Client: My target is a beta-lactamase-inhibitor-like PepSY-like domain-containing protein from a Sphingobacteriales bacterium: MKSISVLITAGMLALSACAVDSRPVASVQRTKAINKEAMTTFANDFKDATAVSWESEKEFSFAYFILGNEQLVAAYNKDGEHISTSRSIEFSELPLAVSLNLKKRFPNAMRIGSVSEVVFDNYANYYFTIATKKNVFRIKSTADGDMIISERQKILKQQ

My starting nanobody, numbered sequentially along its chain, is: QVQLQESGGGLVQPGGSLRLSCAASGLTSPVIAMSWYRQAPGKERELVATTRAADGSTQYADSVKGRFTISRDNAKNTVSLQMNSLKPEDTAVYYCNLKLREGFWFVDYWGQGTQVTVSS

Co-folded model of the target and the binder:
């Protein structure tokens, strides 16, 4: 709940200690050709961000950064407006509807790694990987638990 | 379809070395970052090392600085973790993580993990 769409910006109440450099966000990114409006909006959105680096592609700007002990990306348009934020969360932090449907549809699956939470256009989507005895599935889900299998790989010659 | 295959784990004595490798295939867009995480029994998963495509920068957990080195072969979409001076505290399942940009955001892909055991 606390790590979902309500905290689209830097409002994460992380309990994790920073395992990397925790320098303040005021450390200036000297990336040329990056939209100054995006950098201003970013600094307001993510005051405690560290290890910030920028990339541009066409008219969009992407900030890669650390907040708490997690890696995040924020995207901005040509006017410096925030488009999306992506981060990793634990499976235990999935919305209840997603967790229940995951357990119902894949009761014996092993959960691989963590979940990618993507907030775009004020909606959160969840991307994650599970493995059964026969398959590795890539799952995309809305917060309401509407899940689709976006990729499936058969497990061959596995123990 | 994106696949991550870790290799190189095993049993090693304290002070020894291992080299983990993670090969990414099925990529449909550029890799933004490749990372290694680890999870010891009863503990939370932690970031060990990361390397970013945009500027080639690397970051390490304090507990592994000076002992571990992350490196990347962009032509093969492979990331490696050279682990030297291994300690019993390094015993964990090590996971490869790939950040792939999809439209205006990124999503993570994770490998299934490779066990590293440092016997005391």

How does it sit?

Consultant: All structures and binding effects here are predictions, not measurements. The binder's CDR3 lies across the target's strands, touching Phe60, Phe62, Val73, Phe120 and Tyr127. Binder Arg101 and Arg45 form salt bridges with target Glu57 and Glu90, respectively.

Client: Consider F106P in CDR3. Does it raise, lower or preserve binding?

Consultant: It is predicted to raise it, making this the working design. Phe106 packs against target Val73, whereas proline only grazes Phe62, Ser86 and Val118. The binder shifts, losing some contacts but gaining framework ones with target Ile112, Thr129 and Gln153. Proline's constrained backbone may favor this seating.

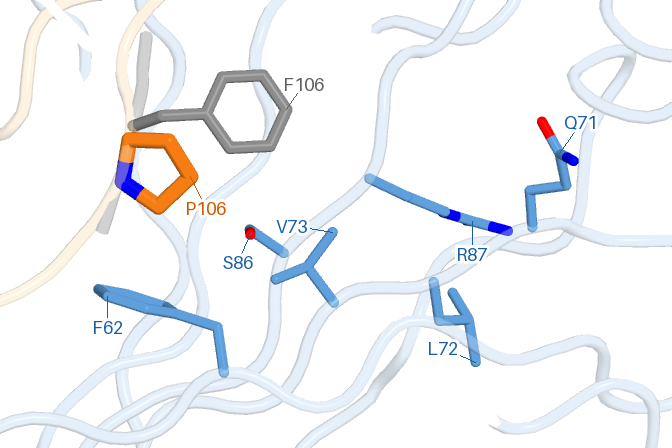
F106P near target Phe62, Val73 and Ser86, with the old side chain gray, the new orange and target residues blue. The close-ups each come from a single predicted structure, whose polar contacts are dashed; some don't hold up in repeat predictions, and the text doesn't count them.

Client: Does the CDR3 mutant with G103L and W105G enhance binding?

Consultant: Yes, in the prediction, and both changes carry forward. Position 103 has no steady contact either way. Trp105 packs against target Ser84, Val118 and Phe120 and hydrogen-bonds to Tyr127, while glycine just brushes Ser84. Shedding bulk may let the loop resettle, but neither change can be credited alone.

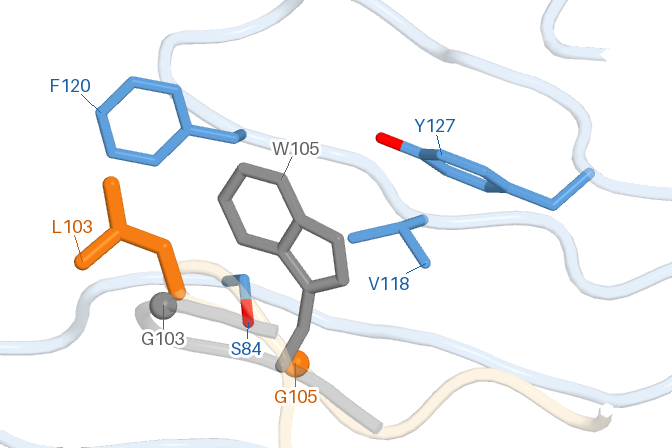
W105G and G103L with target Ser84, Val118, Phe120 and Tyr127.

Client: True or false: with D108E in CDR3, the binder no longer matches the working design.

Consultant: True; predicted binding is far weaker. Glutamate keeps aspartate's backbone hydrogen bond to target Ser116 and adds a bond to Ser114, so the contacts don't explain the drop. The longer side chain may force a poorer seating.

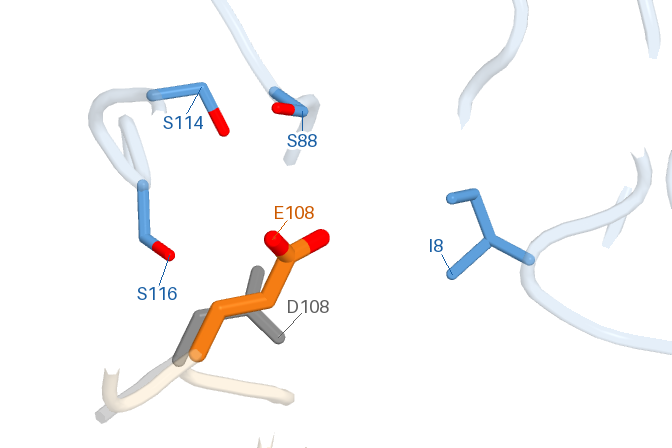
D108E with target Ser88, Ser114 and Ser116.

Client: What happens when CDR3 carries F104N?

Consultant: Binding probably deteriorates. Both residues touch target Phe120 and make a backbone hydrogen bond to Ser84. A small, polar amide presumably suits that aromatic neighbor less well than a phenyl ring does.

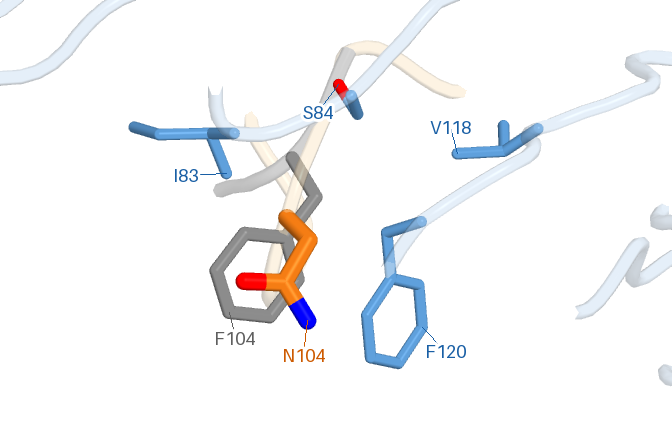
F104N with target Ile83, Ser84, Val118 and Phe120.

Client: True or false: F104L with P106F would cost some binding.

Consultant: True, a great deal is predicted to go. Yet leucine adds target Phe60, Phe62 and Ile83 to its predecessor's contacts, and Phe106 reaches Ser86 and Arg87 besides Val73, which proline touches in the working design. More contact need not mean a better fit. Undoing the helpful proline may contribute.

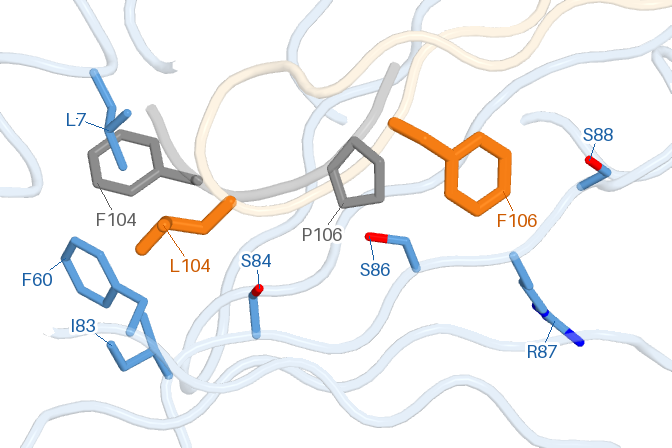
F104L and P106F with target Phe60, Ile83, Ser86 and Arg87.

Client: Consider F104W with Y109F, also in CDR3. Is binding raised, lowered or preserved?

Consultant: Lowered, by prediction. Tryptophan leaves target Phe120 for Val118 and Tyr127, hydrogen-bonding to the latter. Position 109 rests against target Arg138 with or without its hydroxyl. The larger ring at 104 may fit poorly, though the pairing leaves that uncertain.

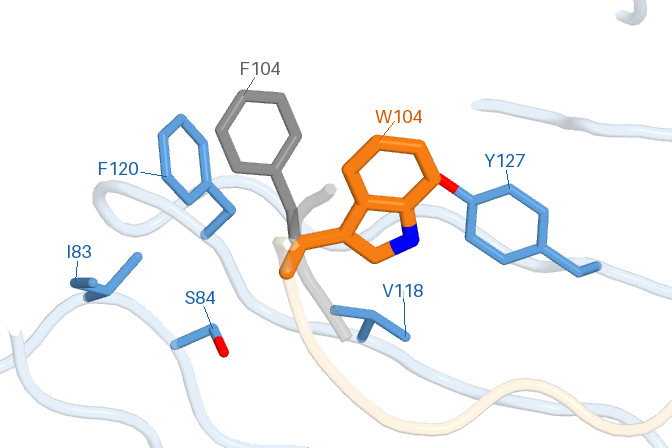
F104W with target Val118, Phe120 and Tyr127.

Client: Do G105L and V107L in CDR3 enhance binding?

Consultant: No, they sharply reduce modelled binding. Leu105 skims target Val118 and Tyr127 instead of Ser84, and Leu107 meets Tyr127 as valine does. Binder Leu103 gains target Phe60, but Pro106 loses Val73. Added bulk may be displacing the loop.

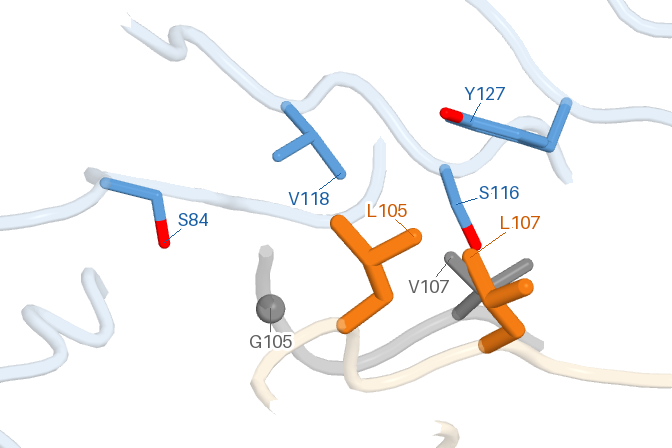
V107L and G105L with target Ser84, Val118 and Tyr127.

Client: True or false: with V107Y and D108L, the mutant falls short of the working design.

Consultant: True, far short in predicted binding. Val107 touches target Tyr127 and Asp108's backbone bonds to Ser116, but the mutant has no reliable placement to compare. Crowding at 107 or a greasy group beside the target's serines could be responsible.

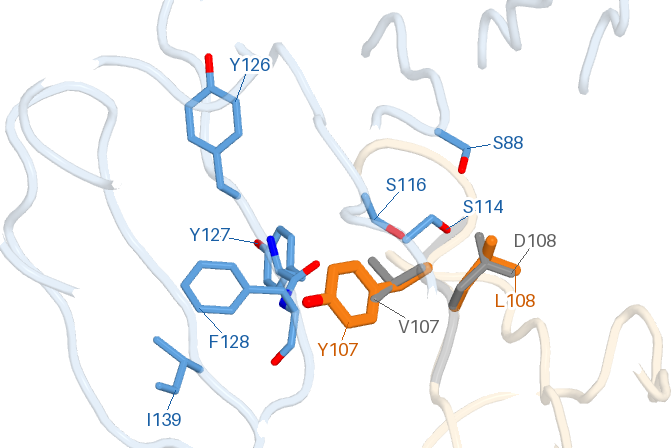
D108L and V107Y laid onto the earlier design's pose, near target Ser114, Ser116 and Tyr127.

Client: What happens with R52I in CDR2?

Consultant: Binding probably weakens. Arginine forms a salt bridge with target Glu55, while uncharged isoleucine only brushes Ser53. New contacts elsewhere, including binder Asp55 with target Ser53, apparently don't compensate.

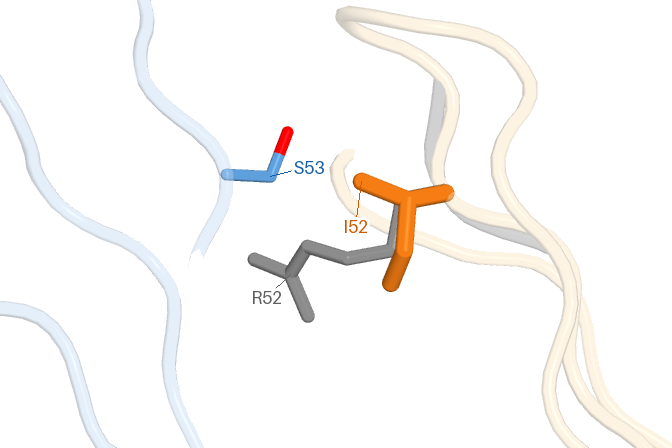
R52I near target Ser53, with the old binder laid onto the new pose.

Client: True or false: R52I together with G105T would cost binding.

Consultant: True; the predicted loss is large. No dependable pose emerges, so the fate of the loop beside target Ser84 is unclear. R52I already removes the bridge to target Glu55 but does less harm alone, suggesting that branched threonine is unwelcome in glycine's place.

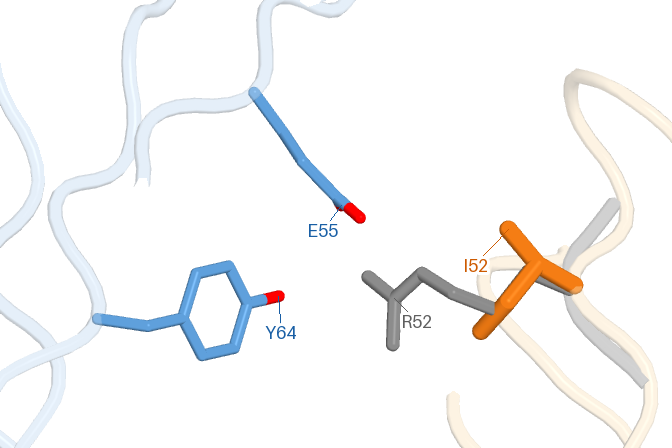
R52I laid onto the earlier design's pose, near target Glu55 and Tyr64.

Client: Consider D55T in CDR2 with F104P. Does binding rise, fall or hold?

Consultant: It is expected to fall. Position 55 trades a faint touch on target Ser27 for one on Val28. Pro104 keeps the contacts with target Ser84 and Phe120, so there is no clear explanation, though losing the aromatic ring may matter.

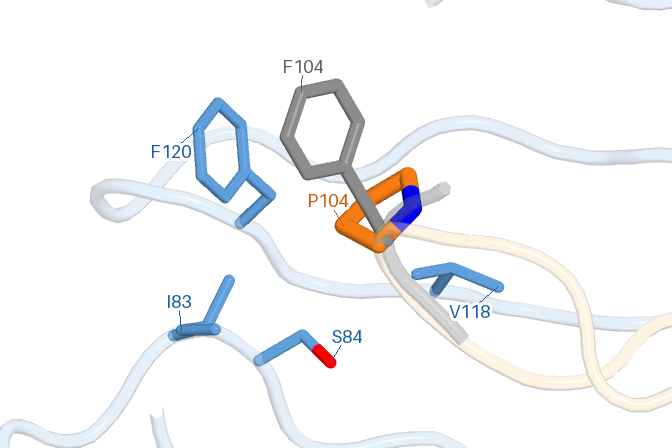
F104P with target Ile83, Ser84 and Phe120.

Client: Does R52F with E102L in CDR3 enhance binding?

Consultant: No, predicted binding is about the same, so the working design stays. Phe52 gives up the bridge to target Glu55 but packs against Ser53 and Tyr64. Leu102 grazes target Thr129 and Arg138, where glutamate has no steady partner. The new packing may offset the lost charge pair.

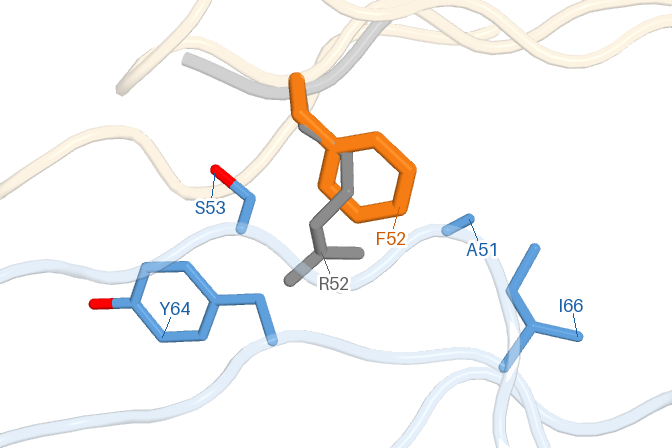
R52F near target Ser53 and Tyr64, with the old binder laid onto the new pose.

Client: True or false: with E102P and V107I, the binder no longer binds as well.

Consultant: False; it is predicted to bind better and becomes the working design. Pro102 packs against target Val73 and Ser86, where glutamate has no lasting contact, and Pro106 leaves Val73. Position 107 moves from target Tyr127 to Ser86, Arg87, Ser88 and Ser116, with a backbone bond to Ser116. Binder Leu103 now meets target Phe60, Phe62 and Ile83. Together, the changes seem to seat hydrophobic side chains more snugly.

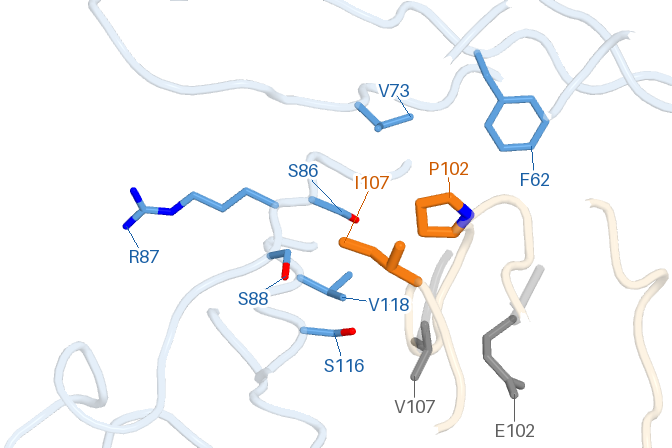
V107I and E102P with target Val73, Ser86, Arg87, Ser88 and Ser116.

Client: What happens with I32M in CDR1 plus R52H?

Consultant: Binding probably deteriorates greatly. Methionine packs against target Tyr64, which isoleucine only skims. Arg52, now just brushing target Ala17 and Val20, gives way to a histidine grazing Glu55. The binder shifts, but these contacts don't account for the loss.

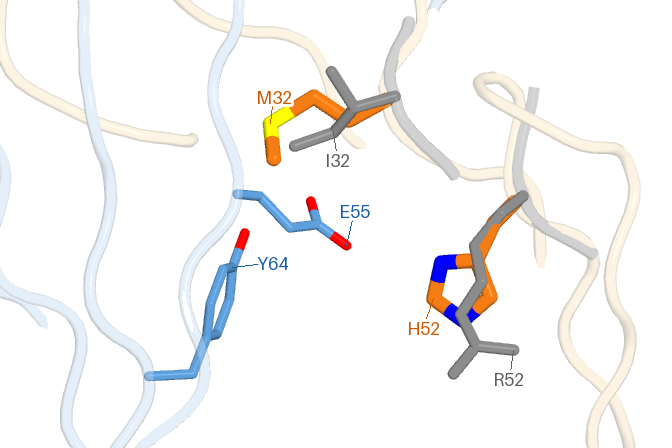
R52H and I32M near target Glu55 and Tyr64, with the old binder laid onto the new pose.

Client: True or false: A54K in CDR2 would cost binding.

Consultant: False; predicted binding is roughly retained, and the change is not kept. Alanine has no steady contact, while lysine brings its positive charge near target Arg23. A flexible side chain at the interface's edge may tolerate that repulsion.

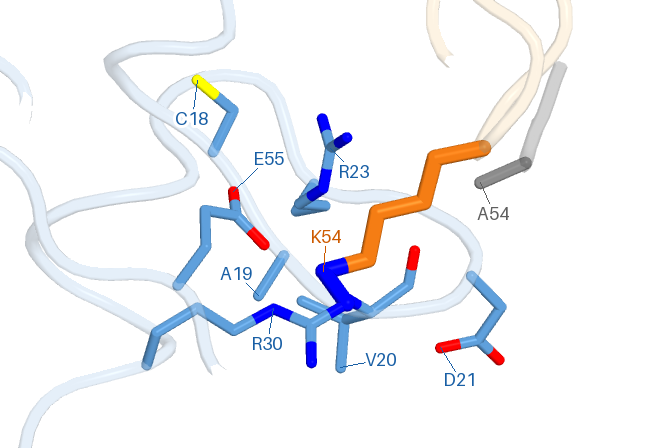
A54K with target Val20, Asp21 and Arg23.

Client: Which design is best overall?

Consultant: The one carrying E102P, G103L, W105G, F106P and V107I, with a confidently modelled interface and predicted binding far above the start: QVQLQESGGGLVQPGGSLRLSCAASGLTSPVIAMSWYRQAPGKERELVATTRAADGSTQYADSVKGRFTISRDNAKNTVSLQMNSLKPEDTAVYYCNLKLRPLFGPIDYWGQGTQVTVSS

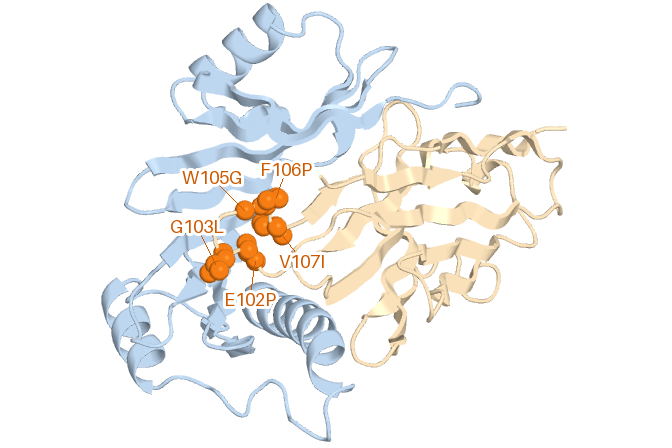
The final complex, target pale blue and binder pale orange, with side chains that differ from the start as orange spheres.

Client: So what does this target want?

Consultant: The predictions favor a compact, hydrophobic CDR3 lying along its strands. Binder Leu103 covers target Phe60, Phe62 and Ile83, Phe104 meets Ile83 and Phe120, and Ile107 lies beside Ser86 through Ser88. Prolines at 102 and 106, with glycine at 105, probably shape the loop for backbone bonds to target Ser84, Ser116 and Tyr127. Around them, binder Arg101 and Arg45 supply positive charge for target Glu57 and Glu90, and Tyr109 and Trp110 lie by target Arg138.

The predictions disfavor replacing Phe104, lengthening Asp108 or putting isoleucine at 52. On evidence from paired changes, they also disfavor bulk at 105, and leucine or tyrosine at 107. Extra contacts alone are a poor guide; how the whole loop sits appears to matter more.